Designing a minibinder for calmodulin-like protein 4

The target is calmodulin-like protein 4 from Cyclostomata, or possibly one domain of it. Its binding site spans helices and loops from both halves of the chain, mixing hydrophobic patches with charged, mostly acidic, side chains.

Target sequence: MANLLSQQDINEYKECFSLHDARARGRVPAAELLTIMRCLGACPTPAEADAHLRAHSIGRSGELDFSTFLAIMHAQRQRERPEREILAAFRALDPRRRGFVTAAELRGKLTRMGERMRPSEVDEMLREANVPAQGVVRYEAFVASVLLPAPDYK

The starting binder, a helical protein of 92 residues: SDDEDAADDAAIAALLQQFRDILGSAEEDRLADLRQALRRALEARAGEGGDEVEELIVSFLALSLRLARMMRRGYRLFQQIVAIRRRMRRRR

All structures and binding effects here are computed, so experiments might tell a different story. Each mutant is built on the running best and compared with it, and its substitutions carry forward only if it takes that place.

Problem: Binder Leu61 rests against target Phe90, and binder Met71 against target Gly41, Cys43 and Leu148. What does Leu61→Trp + Met71→Trp do?

Solution: Predicted affinity decreases sharply. Trp61 spreads across more of the target, including Leu93, Leu106 and Leu110, while Trp71 trades target Cys43 and Leu148 for Pro149. One or both rings may be too bulky to seat well.

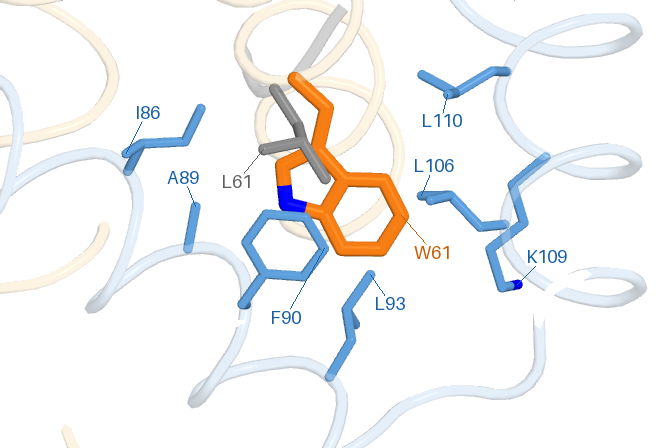
Leu61→Trp near target Phe90, Leu93 and Leu110, with the old side chain gray, the new one orange and target residues blue. Here and below, any dashes link polar atoms that lie close in one sampled model; the discussion ignores those that don't recur across predictions.

Problem: Binder Ala26 grazes target Pro46, Phe78 nestles among target Glu12, Glu15, Cys16, Leu19 and Cys39, and Arg89 pairs with target Glu15. How does Ala26→Phe + Phe78→Lys + Arg89→Asp fare?

Solution: Predicted affinity hardly moves. Phe26 and Asp89 make no lasting contact. Lys78 keeps target Leu19 and Cys39 and forms a salt bridge to Glu12, which may offset the losses.

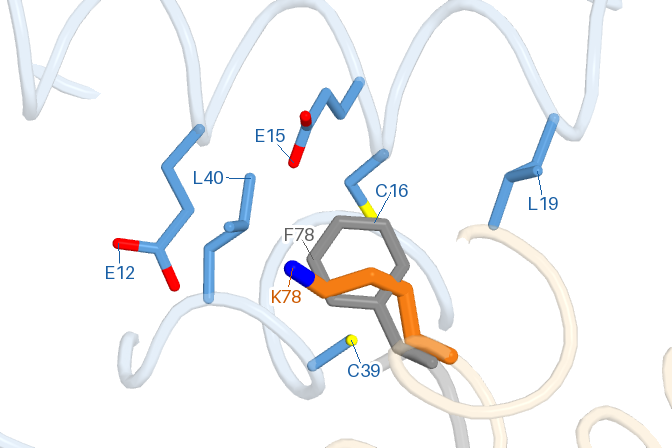
Phe78→Lys among target Glu12, Leu19 and Cys39.

Problem: Binder Ser59 only brushes target Gly114 and Glu115, while Met71 lies against target Gly41, Cys43 and Leu148. What follows from Ser59→His + Met71→Tyr?

Solution: Binding is predicted to stay about the same. His59 hydrogen-bonds to target Glu115 and Tyr71 to target Arg38, but the new bonds bring no evident net gain.

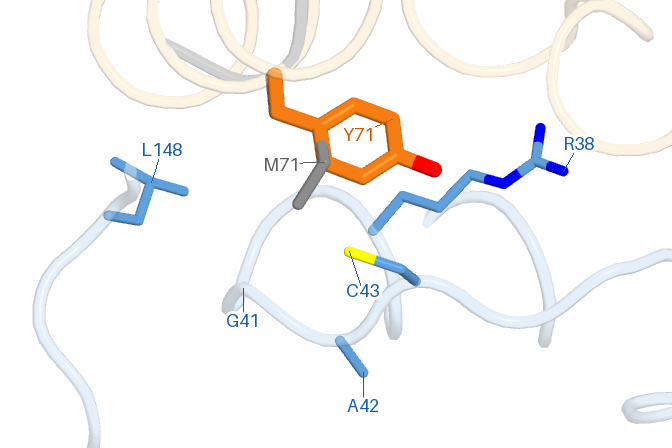
Met71→Tyr beside target Arg38, Gly41 and Cys43.

Problem: Binder Ala32 skims target Thr45, and Arg85 engages target Glu15, Ser18 and Leu19. What happens with Ala32→Ser + Arg85→Ile?

Solution: Expected affinity is essentially unchanged. Ser32 stays peripheral, and Ile85 retains only a faint touch on target Leu19. The arginine's salt bridge and hydrogen bond seem dispensable here.

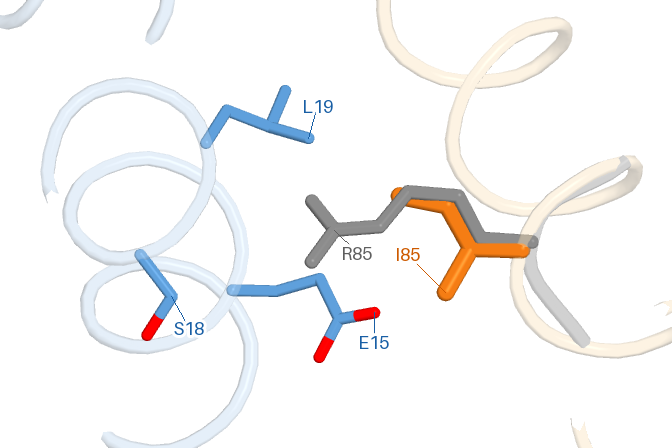
Arg85→Ile facing target Glu15, Ser18 and Leu19.

Problem: Binder Ile57 sits on target Ala89, Ala92 and Leu93, and Met71 on target Gly41, Cys43 and Leu148. What is the effect of Ile57→Thr + Met71→Gln?

Solution: This mutant is expected to enhance affinity and becomes the running best. Thr57 keeps target Ala89 and Leu93, while Gln71 hydrogen-bonds to the target backbone at Arg38 and Ala42. An amide can satisfy backbone groups as methionine cannot, a plausible reason, although neither substitution is tested alone.

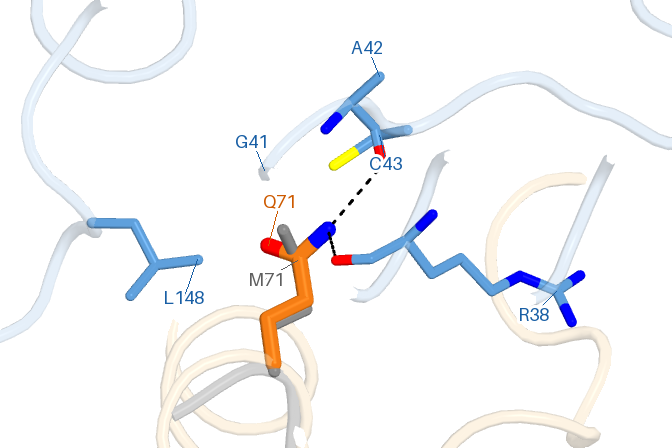
Met71→Gln beside target Arg38, Gly41 and Ala42.

Problem: Binder Phe19 contacts target His20, Thr35 and Cys39, and Glu28 pairs with target Arg38 while lying along the Cys43 to Thr45 loop. What about Phe19→Ala + Glu28→Ile?

Solution: Little change in affinity is predicted. Ala19 leaves the interface, and Ile28 still meets target Arg38 and Thr45. Neither the ring nor the charge appears essential.

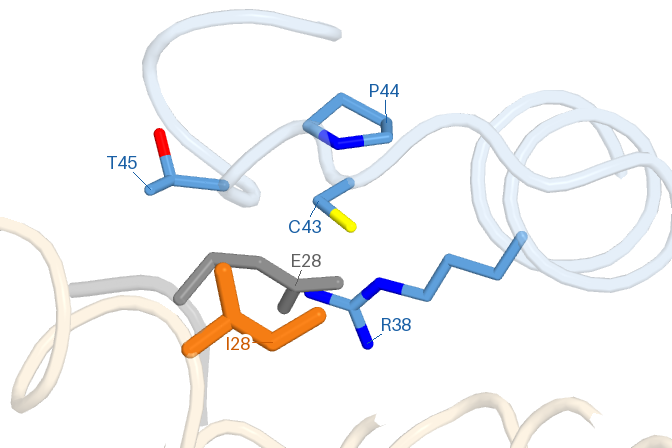
Glu28→Ile near target Arg38 and Thr45.

Problem: Binder Ser64 touches target Ile86, and Arg89 forms a salt bridge with target Glu15. How does Ser64→Gly + Arg89→Ile compare?

Solution: It is predicted to impair binding. Gly64 scarcely reaches target Ile86, and Ile89 loses contact, though binder Arg86 now pairs with target Glu15. Since an earlier mutant tolerates losing Arg89, suspicion falls on glycine, which removes packing and tends to loosen helices.

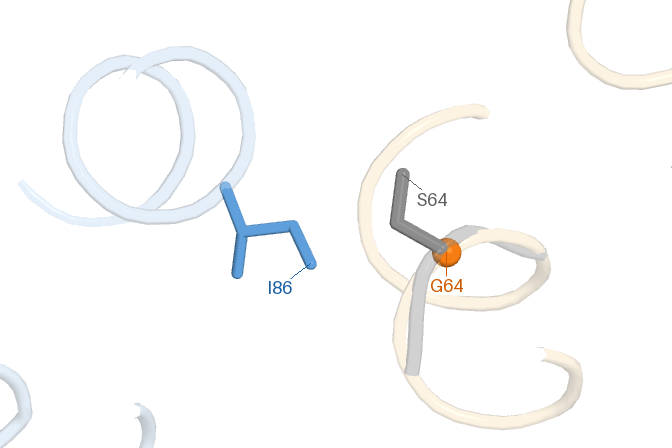
Ser64→Gly next to target Ile86.

Problem: Binder Val58 sits among target Leu93, Lys109, Leu110 and Met113, Ala62 against target Glu115 and Met117, and Phe78 in the patch around target Cys16. What does Val58→Trp + Ala62→Phe + Phe78→Ile bring?

Solution: Predicted affinity decreases. Trp58 and Phe62 reach more target residues, but Ile78 holds only target Cys39. Crowding by the new rings, lost packing at position 78, or both could be responsible.

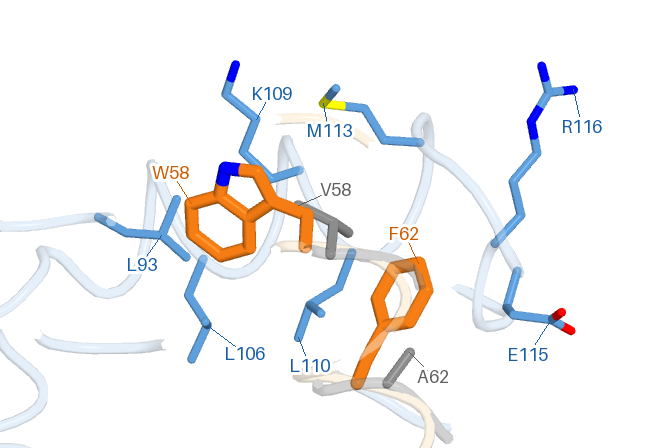
Val58→Trp + Ala62→Phe amid target Leu93, Leu110, Met113 and Glu115.

Problem: Binder Ser59 lightly meets target Gly114 and Glu115, and Gln71 bonds to the backbone of target Arg38 and Ala42. Where does Ser59→Asn + Gln71→Trp lead?

Solution: The pair is expected to reduce affinity greatly. Asn59 bonds to the backbone of target Glu115, but Trp71 gives up the glutamine's bonds and lies against target Leu40, Gly41 and Pro149. Both mutants with Trp71 fare very poorly, suggesting that its double ring fits badly where tyrosine is tolerated.

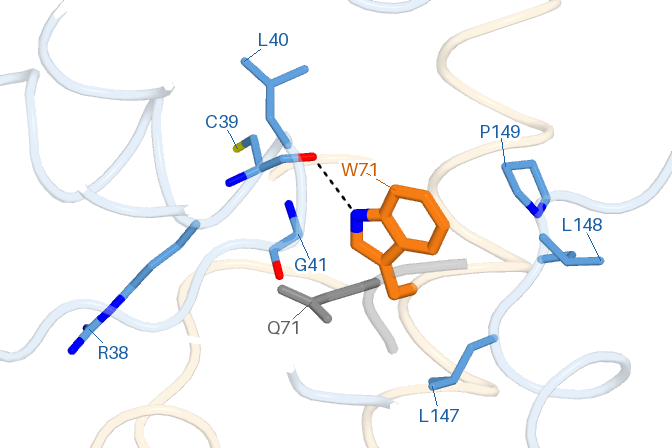
Gln71→Trp near target Arg38, Leu40, Gly41 and Pro149.

Problem: Binder Leu23 lies on target Thr35, Arg38 and Cys39, while binder Leu63 has no stable partner in the running best. What comes of Leu23→Phe + Leu63→Val?

Solution: Predicted affinity increases, making this the running best. Phe23 keeps the same partners, Val63 meets target Glu115, and binder Asp29 gains a salt bridge to target Arg38. A subtle resettling of the helices may explain the gain.

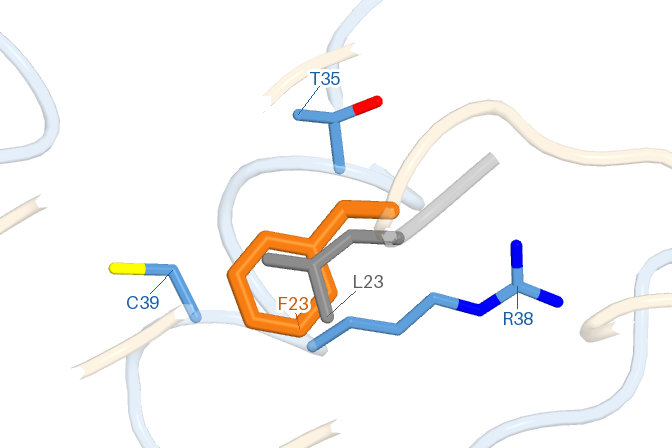
Leu23→Phe against target Thr35, Arg38 and Cys39.

Problem: Binder Thr57 touches target Ala89 and Leu93, and Tyr75 hydrogen-bonds to target Glu12 and leans on Leu148. What does Thr57→Asp + Tyr75→Arg do?

Solution: Modelled affinity stays about level. Asp57 touches only target Ala92, while Arg75 forms a salt bridge with target Glu12 and bonds to the Cys39 backbone. Those gains may balance the cost of a charge beside a hydrophobic patch.

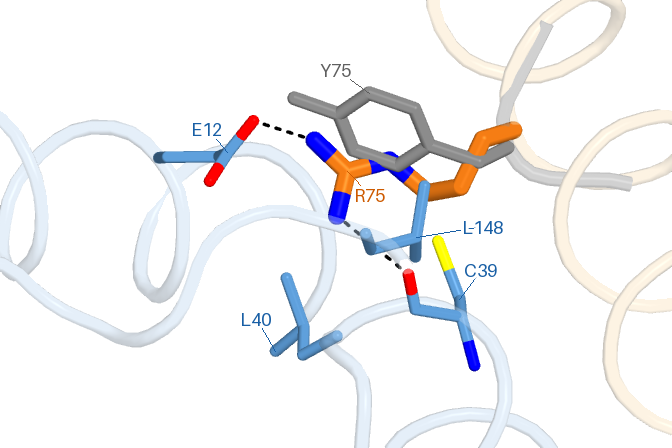
Tyr75→Arg near target Glu12, Cys39 and Leu148.

Problem: Binder Arg20 pairs with target Glu32, and Thr57 rests on target Ala89 and Leu93. How does Arg20→Lys + Thr57→Trp turn out?

Solution: No clear shift in binding is predicted. Lys20 loses the salt bridge, and Trp57 covers target Ala88, Ala89 and Ala92. These small alanines probably leave room for a large ring.

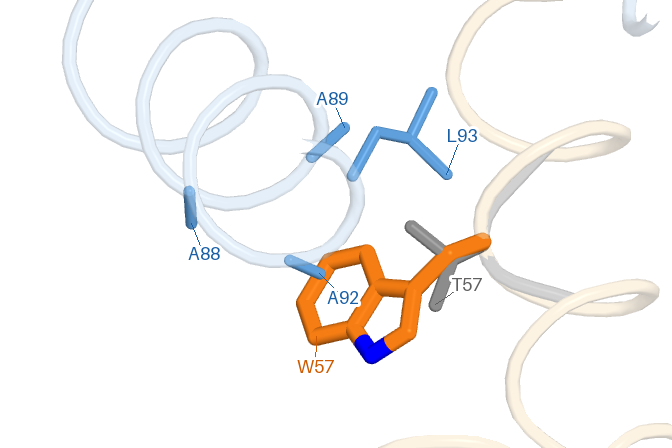
Thr57→Trp over target Ala88, Ala89 and Ala92.

Problem: Binder Arg35 contacts target Cys43, and Arg85 holds target Glu15, Ser18 and Leu19. What results from Arg35→Lys + Arg85→Phe?

Solution: This mutant is predicted to impair binding. Lys35 pairs with target Glu85, Phe85 keeps only target Leu19, and binder Asp29 loses its bridge to target Arg38. Because isoleucine is tolerated at binder position 85, the cause may be the ring itself or a shift in the binder's second helix.

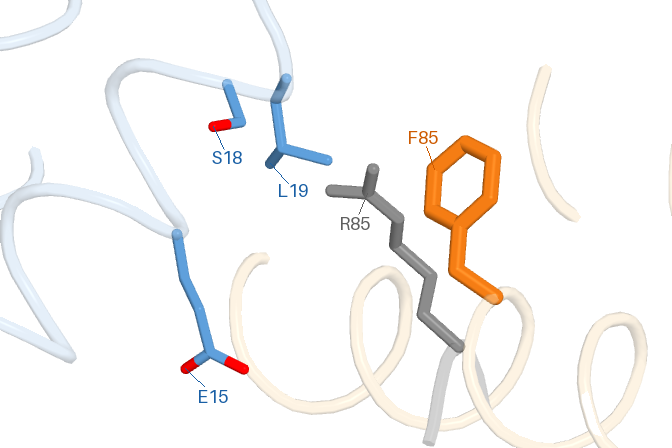
Arg85→Phe facing target Glu15, Ser18 and Leu19.

Problem: Binder Ser59 now bonds to the backbone of target Glu115, and Arg69 bridges target Glu124 and Glu128 beside Met125. What happens with Ser59→Ala + Arg69→Met?

Solution: Predicted affinity holds roughly steady. Those polar links vanish, but Met69 lies against target Met125 and Glu128, and binder Arg76 picks up a bridge to that glutamate, perhaps compensating.

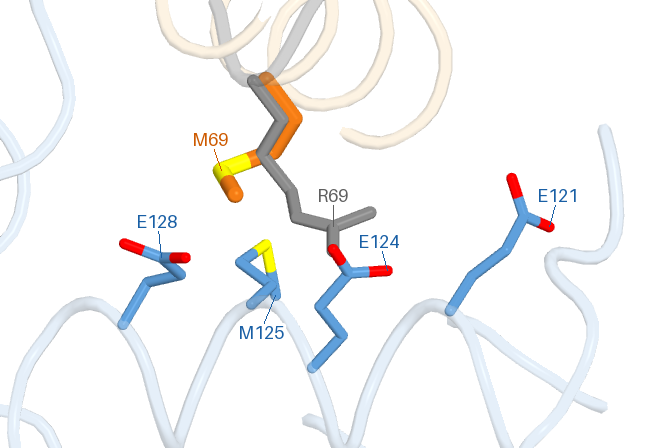
Arg69→Met beside target Glu124, Met125 and Glu128.

Problem: Binder Phe19 and Phe23 share target Thr35 and Cys39, and binder Glu28 pairs with target Arg38. What is the effect of Phe19→Ile + Phe23→Leu + Glu28→Tyr?

Solution: Together they are predicted to improve binding, giving a new running best. Ile19 makes only glancing contact, Leu23 retains target Arg38 and Cys39, and Tyr28 lies against target Arg38 and Cys43. Binder Leu16 now reaches target Leu19 and His20. Smaller side chains may let the first helix settle, and tyrosine may suit the arginine's flat face, but their shares cannot be separated.

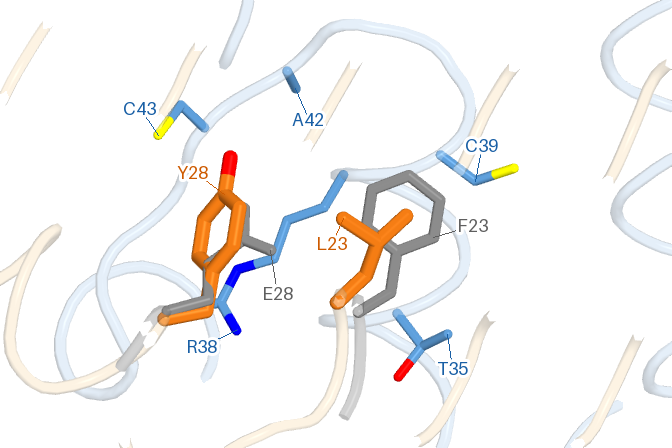
Phe23→Leu + Glu28→Tyr around target Arg38, Cys39 and Cys43.

Problem: Binder Arg66 bridges target Glu115 and Glu121 and bonds to the Arg116 backbone, while binder Arg85 engages target Glu15, Ser18 and Leu19. How does Arg66→Trp + Arg85→Val fare?

Solution: The substitutions are expected to reduce affinity. Trp66 hardly reaches target Glu121, and Val85 just grazes target Leu19. Given the tolerance for the similar Ile85, losing Arg66's polar network is the likelier cause.

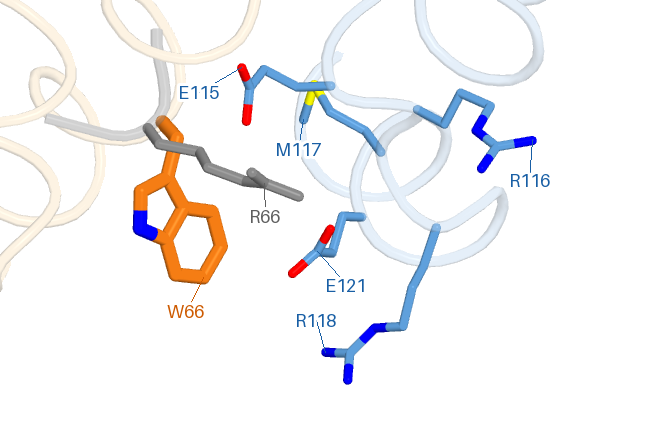
Arg66→Trp near target Glu115, Arg116 and Glu121.

The best design overall carries Phe19→Ile + Glu28→Tyr + Ile57→Thr + Leu63→Val + Met71→Gln, with position 23 back at leucine. Its predicted binding is far better than that of the start, and its interface is modelled with confidence.

Final sequence: SDDEDAADDAAIAALLQQIRDILGSAEYDRLADLRQALRRALEARAGEGGDEVEELTVSFLAVSLRLARMQRRGYRLFQQIVAIRRRMRRRR

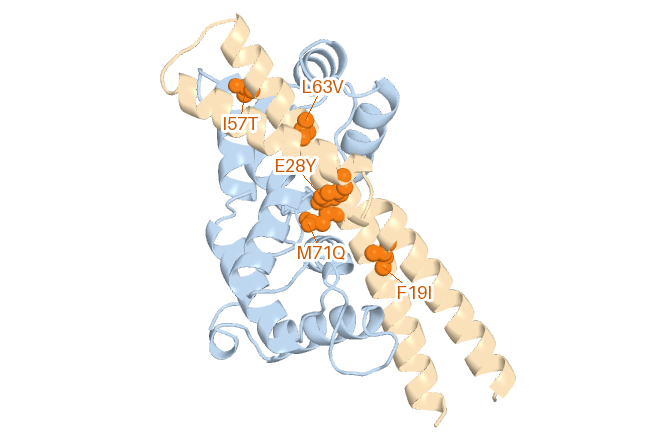
The final complex, with the target pale blue, the binder pale orange and side chains that differ from the start as orange spheres.

What does this target want from a binder? The predictions favor a long third helix carrying most of the interface, with modestly sized hydrophobic residues at binder positions 58, 61, 62 and 65 facing the surface around target Phe90, Leu110 and Met125. They favor Gln71 for bonding to the target backbone, Arg66 between target glutamates, and a side chain with reach at 78, such as phenylalanine or lysine. Around target Arg38, the preferred binder combination is Leu23, Tyr28 and Asp29, accompanied by Ile19 and, near target Glu115, Val63. Binder positions 57 and 59 appear permissive.

The predictions argue most strongly against tryptophan at binder position 71, and more tentatively against large rings at 58, 61, 62 and 66 or glycine at 64. Since every mutant combines substitutions, these preferences remain inferences, but touching more of the target does not by itself raise predicted affinity.